The target is the B30.2/SPRY domain of mouse butyrophilin-like protein 9.

Target sequence: DWRRSEGQAEWRAAQQYAADVTLDPATAHPSLEVSNNGKTVSSRLGVPSIAAGDPQRFSEQTCVLSRERFSSGRHYWEVHVGRRSRWFLGACLESVERSGPARLSPAAGYWVMGLWNRCEYFVLDPHRVALALRVPPRRIGVLLDYEAGKLSFFNVSDGSHIFSFTDTFSGALRAYLRPRAHDGSEHPDPMTICSLPVRG

Starting nanobody, numbered sequentially along the chain: QLQLVESGGGLVQPGGSLRLSCEASGFTYSTPQMGWYRQAPGKQRELVAYIISPSKIIYADSVKGRFTISRDNAKNTVYLQMNSLRPEDTAIYYCAKLAEYPWEGSYYYWGKGTPVTVSS

All structures and effects of sequence changes described here are computed predictions, not measurements.

The first trial makes the replacement K56R in the binder's CDR2. Benchmarked against the parent sequence, meaning the best design so far, the variant ranks lower for predicted binding. Lys56 only grazes target Gly184. Arginine keeps the positive charge but ends in a broader, flat group. The variant cannot be placed on the target with confidence, so contacts do not explain the loss. Lys56 stays.

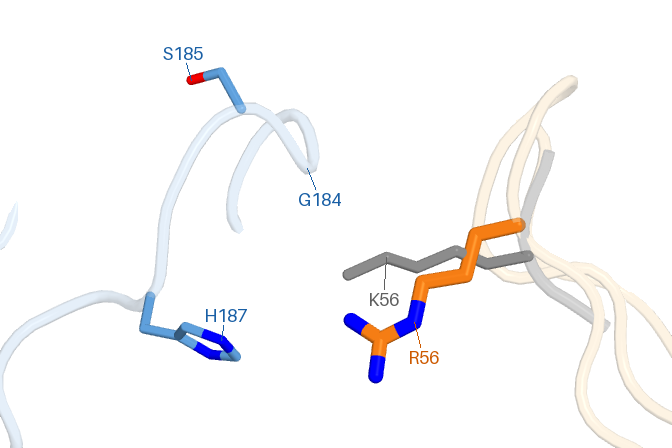
K56R near target Gly184, Ser185 and His187, with the old side chain in gray, the new one in orange and target residues in blue. In every panel, a dashed line is a polar contact in that particular model; some don't hold up in repeat predictions, and the text doesn't count them.

The second trial puts K56S on the binder, and predicted affinity decreases relative to the parent sequence. Serine gives up both the reach and the charge of lysine, and again the binding geometry is uncertain. Since keeping the charge and removing it both fare worse, charge alone cannot account for these results. The starting design remains the parent sequence.

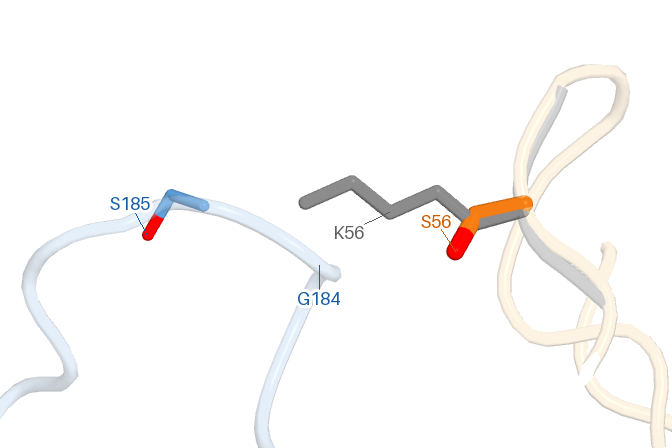
K56S laid onto the earlier design's pose, beside target Gly184 and Ser185.

After Y107W in CDR3, the binder is expected to lose affinity relative to the parent sequence. Tyr107 rests against target Glu60, Gln61 and Pro101 and hydrogen-bonds to the backbone of target Ala102. Tryptophan is also aromatic, but it is bulkier and lacks the hydroxyl. It may fit this site poorly, although there is no reliable model of the variant to confirm that. Tyr107 is retained.

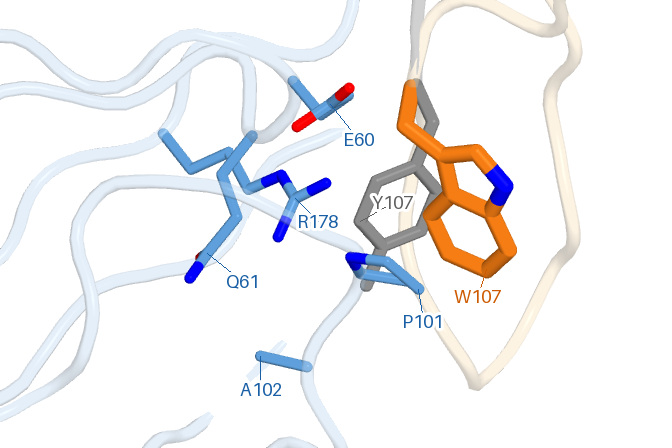
Y107W among target Glu60, Gln61, Pro101, Ala102 and Arg178.

Versus the parent sequence, the G105V variant is predicted to be the weaker binder. Gly105, in CDR3, makes only glancing contact with target Phe88 and Arg178, and the position of the valine is uncertain. Glycine takes little room and permits backbone angles that a branched residue resists, so either crowding or loop strain could be responsible. The replacement is dropped.

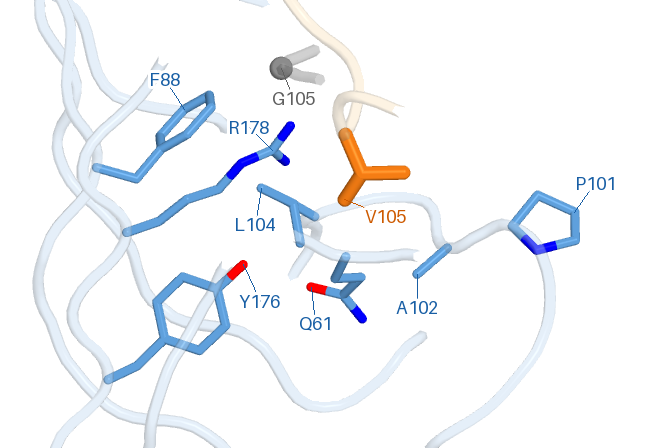
G105V with surrounding target residues, including Phe88, Leu104, Tyr176 and Arg178.

With E100T+Y101F+Y107S, all in CDR3, the modelled association with the target seems to deteriorate. In the parent sequence, Glu100 forms a salt bridge with target Arg86, while Tyr101 just brushes target Trp116. Threonine cannot supply that negative charge, and serine at 107 lacks the ring that lies against target Glu60, Gln61 and Pro101. Either loss could matter, but the replacements come together and yield no dependable pose. None is kept.

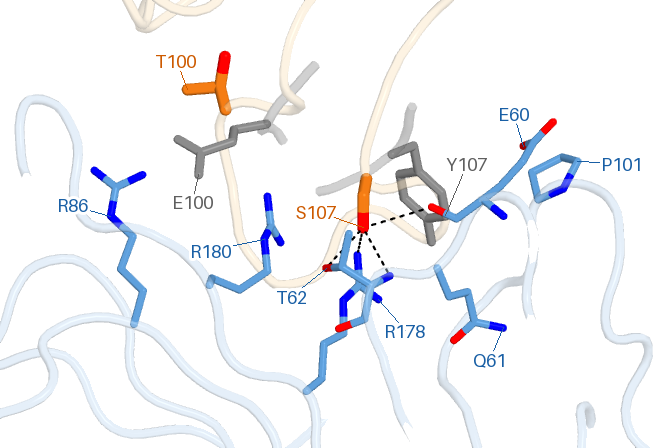
Y107S and E100T with target residues including Glu60, Gln61, Arg86 and Pro101.

Benchmarked against the parent sequence, the E100W+P102M+W103E variant ranks far lower for predicted binding. Before the change, binder Pro102 and Trp103 both lean on target Trp116, and Trp103 also meets target Phe122 and Arg128. The variant trades that large ring for a carboxylate, removes a proline that may shape the loop, and gives up the charge paired with target Arg86. Its placement is unresolved, so lost aromatic packing is only one plausible cause. The parent sequence is unchanged.

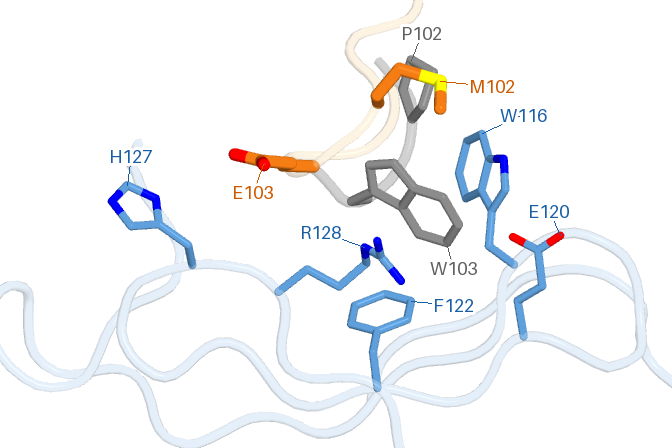
W103E and P102M laid onto the earlier design's pose, near target Trp116, Glu120, Phe122 and Arg128.

The next trial puts E100I+E104Q+S106D on the binder, and predicted affinity increases relative to the parent sequence. Ile100 gives up the salt bridge and instead packs against target Arg86 and Trp116. Asp106 now supplies the bridge to Arg86. It keeps the backbone hydrogen bond that serine made to target Arg178, and it also touches target Ala181 and hydrogen-bonds to its backbone. Gln104, like the glutamate before it, only skims target Phe88, Leu104 and Arg178. Elsewhere, binder Tyr37 loses contact with target Pro48.

A reasonable reading is that moving the acidic group to 106 keeps target Arg86 paired while freeing position 100 for hydrophobic packing. No single replacement can be credited, and all three are carried into the new parent sequence.

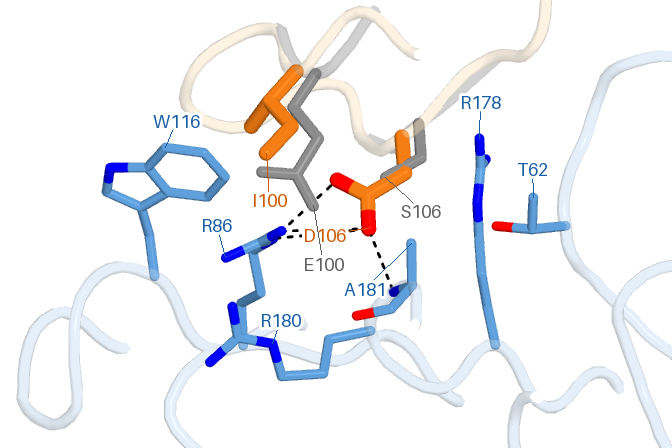
S106D and E100I with target Thr62, Arg86, Trp116, Arg178, Arg180 and Ala181.

Versus this parent sequence, the D106W variant is predicted to be about as good a binder. Tryptophan loses the salt bridge to target Arg86 and the contacts with target Ala181, but keeps the backbone bond to target Arg178. It hydrogen-bonds to target Thr62 and spreads over the target's Arg86, Phe88, Trp116 and Arg178 through Arg180. Binder Lys56 also settles against target Gly184. Broad packing appears to compensate for the lost charge pair, so the salt bridge does not look indispensable. With no clear gain, Asp106 stays.

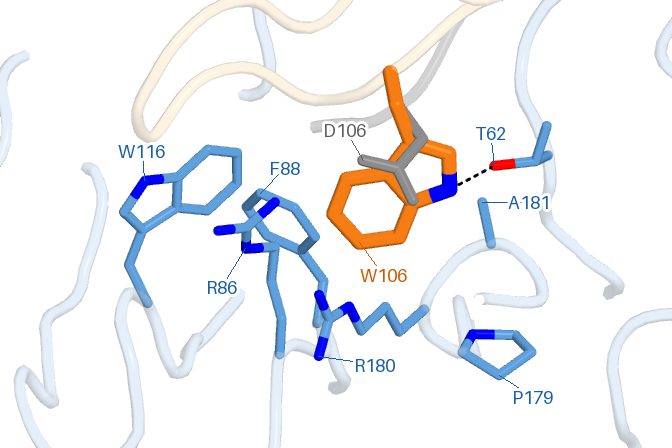
D106W amid target residues including Thr62, Arg86, Phe88, Trp116 and Ala181.

With I52L in CDR2, the modelled association seems to hold. Ile52 lies against target Leu45 and Asp183, whereas leucine keeps only the Leu45 contact. The two side chains have the same size and differ in branching, which suggests that either serves as a nonpolar partner for target Leu45. The parent sequence keeps Ile52.

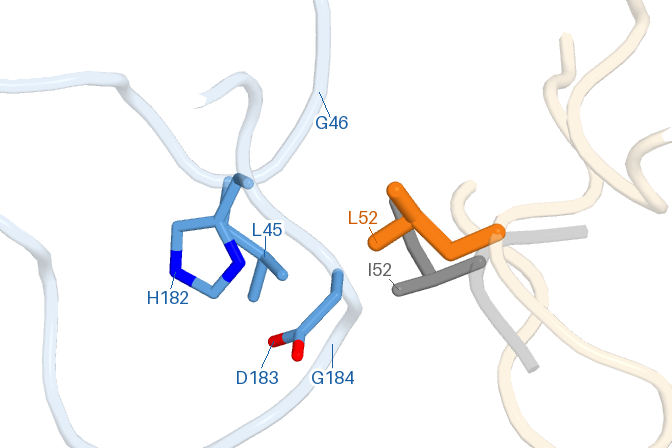
I52L beside target Leu45, Gly46, His182, Asp183 and Gly184.

After I100D+Y101G+Q104G, the binder is expected to show a large loss in affinity relative to the parent sequence. Aspartate replaces the hydrophobic side chain that packs against target Arg86 and Trp116, and it adds a negative charge where binder Asp106 already pairs with that arginine. Binder Tyr101 and Gln104 touch the target only lightly, but two new glycines could make CDR3 too flexible. These remain inferences, because no trustworthy pose emerges. The variant is set aside.

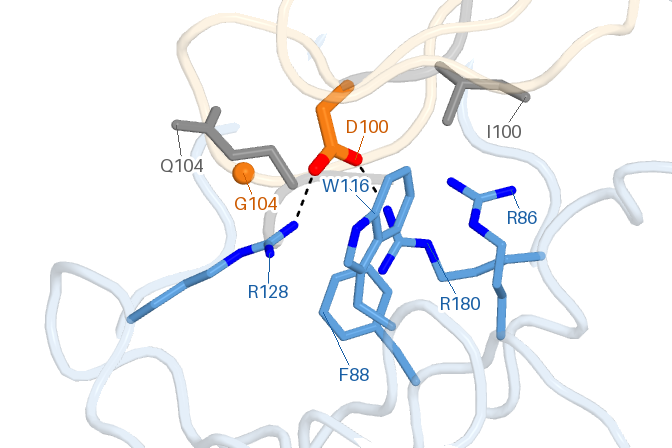
I100D and Q104G with target Arg86, Phe88, Trp116, Arg128 and Arg180.

Benchmarked against the parent sequence, the Q104L variant ranks about equally for predicted binding. Glutamine sits at the fringe of target Phe88, Leu104 and Arg178, and leucine likewise only grazes Phe88 and Arg178. A hydrophobic side chain generally helps when it becomes buried, and this one seems to bury little. Gln104 remains.

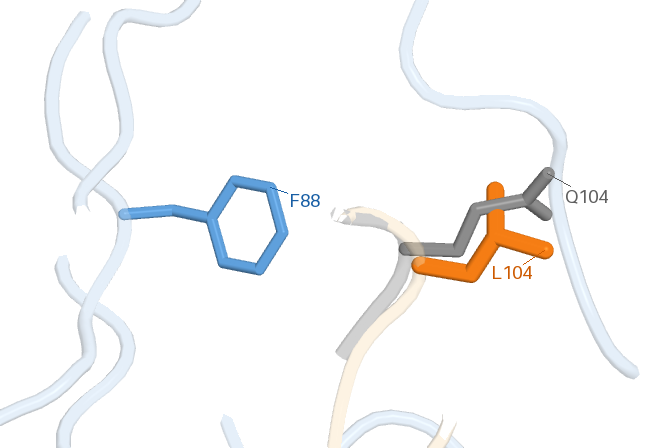
Q104L next to target Phe88.

Another trial puts I58H+W103M+G105Q on the binder, and predicted affinity falls sharply relative to the parent sequence. In CDR2, Ile58 rests on target Leu45, while histidine finds no stable contact. Met103 still reaches target Trp116, Phe122 and Arg128 and touches Glu120, but it lacks the tryptophan's flat ring and its hydrogen bond to that glutamate. Gln105 packs against target Arg178 and hydrogen-bonds to the backbone of target Ala102. Binder Lys56 gains a hydrogen bond to the backbone of target Gly184, and binder Tyr108 leaves target Ser31.

New hydrogen bonds therefore do not guarantee a better prediction. The result fits the earlier losses involving binder Trp103 and Gly105, though it does not isolate a cause. All three replacements are discarded.

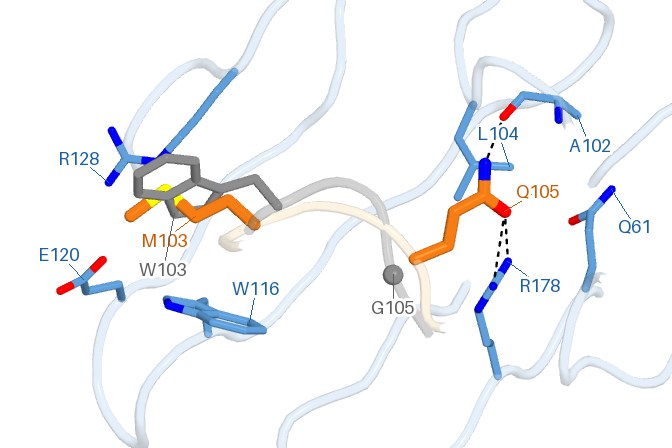
W103M and G105Q with target residues including Ala102, Trp116, Glu120, Arg128 and Arg178.

After Y108L in CDR3, the binder is expected to show roughly the same affinity as the parent sequence. Tyr108 covers target His29, Ser31, Val47 and Thr62. The smaller leucine keeps the His29 contact and makes a backbone-to-backbone hydrogen bond with target Glu60. Elsewhere, binder Gln44 meets target Ser49 and binder Tyr109 meets target Glu60, while binder Ile58 parts from target Leu45. These shifts may offset the loss of the ring. Tyr108 is kept.

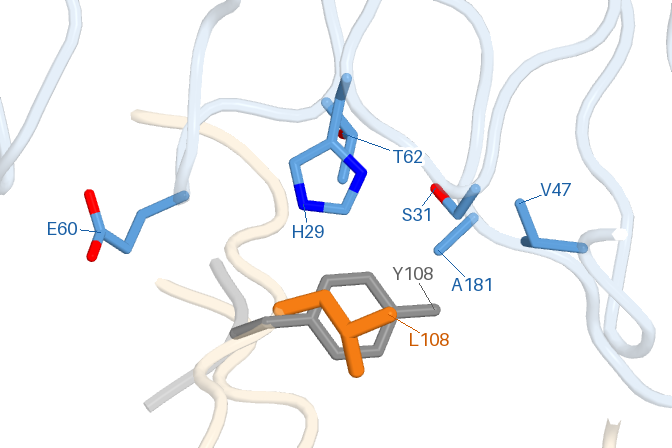
Y108L among target His29, Ser31, Val47, Glu60, Thr62 and Ala181.

K56R is now tried on the current parent sequence, and the variant is predicted to be about an equally good binder. Lysine here just reaches target Leu45, and arginine brushes both Leu45 and Gly184, while binder Ile58 loses its packing against that leucine. The same replacement ranks lower on the starting design, so its effect depends on the rest of the sequence. Perhaps the revised CDR3 makes the complex less sensitive to changes at its edge. Lys56 stays.

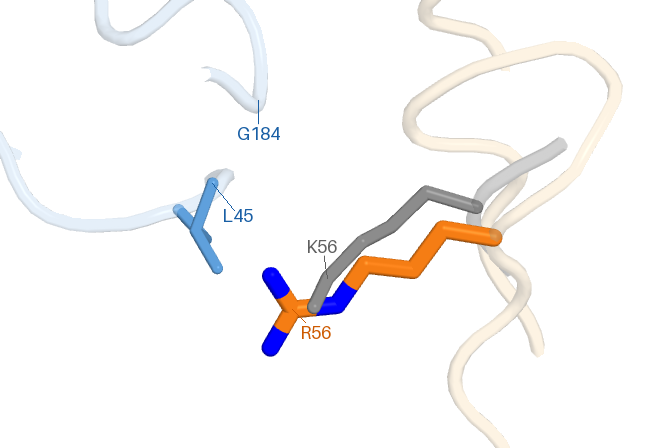
K56R near target Leu45 and Gly184.

With Y101I, the modelled association with the target seems to improve. Isoleucine, like tyrosine, makes only marginal contact with target Trp116, so its own contacts do not explain the gain. The differences lie elsewhere. Binder Gln104 gains a hydrogen bond to the backbone of target Leu104, and binder Gln44 packs against target Ile50. Binder Trp103 exchanges its hydrogen bond with target Glu120 for packing, and binder Pro102 comes away from target Trp116. The branched side chain may act indirectly, by changing how CDR3 sits. Y101I is carried forward.

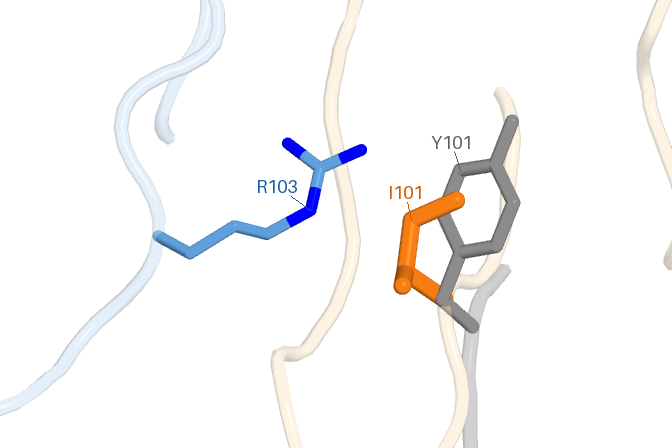
Y101I shown with target Arg103.

The best design overall is E100I+Y101I+E104Q+S106D. It ranks far above the starting design for predicted binding, and its interface is modelled with moderate confidence.

Final sequence: QLQLVESGGGLVQPGGSLRLSCEASGFTYSTPQMGWYRQAPGKQRELVAYIISPSKIIYADSVKGRFTISRDNAKNTVYLQMNSLRPEDTAIYYCAKLAIIPWQGDYYYWGKGTPVTVSS

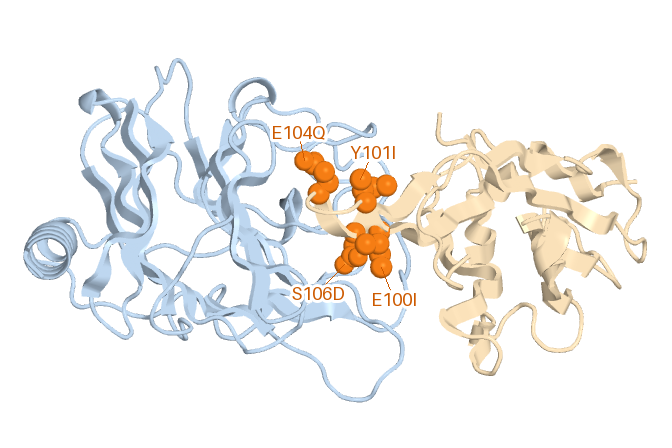
The whole final complex, with the target in pale blue, the binder in pale orange and the side chains that differ from the start as orange spheres.

For this target, the predictions favor an interface carried mainly by CDR3. They favor a hydrophobic isoleucine at binder position 100, against target Arg86 and Trp116, together with a residue at 106 that engages Arg86 through charge, as aspartate does, or broad packing, as tryptophan does. Isoleucine is preferred to tyrosine at 101. The best designs keep Trp103 against target Trp116, Phe122 and Arg128, glycine at 105, and Tyr107 against target Glu60 and Gln61. Outside the loops, binder Tyr37, Gln44, Arg45 and Trp110 contact the target stretch from Val47 to Ala51, although no trial tests them.

Binder positions 52, 104 and 108 each accept leucine without predicted benefit, and neither replacement at 56 helps. The predictions argue against valine at 105 and tryptophan at 107, and most strongly against combinations that remove Trp103 or pair an aspartate at 100 with extra glycines in CDR3.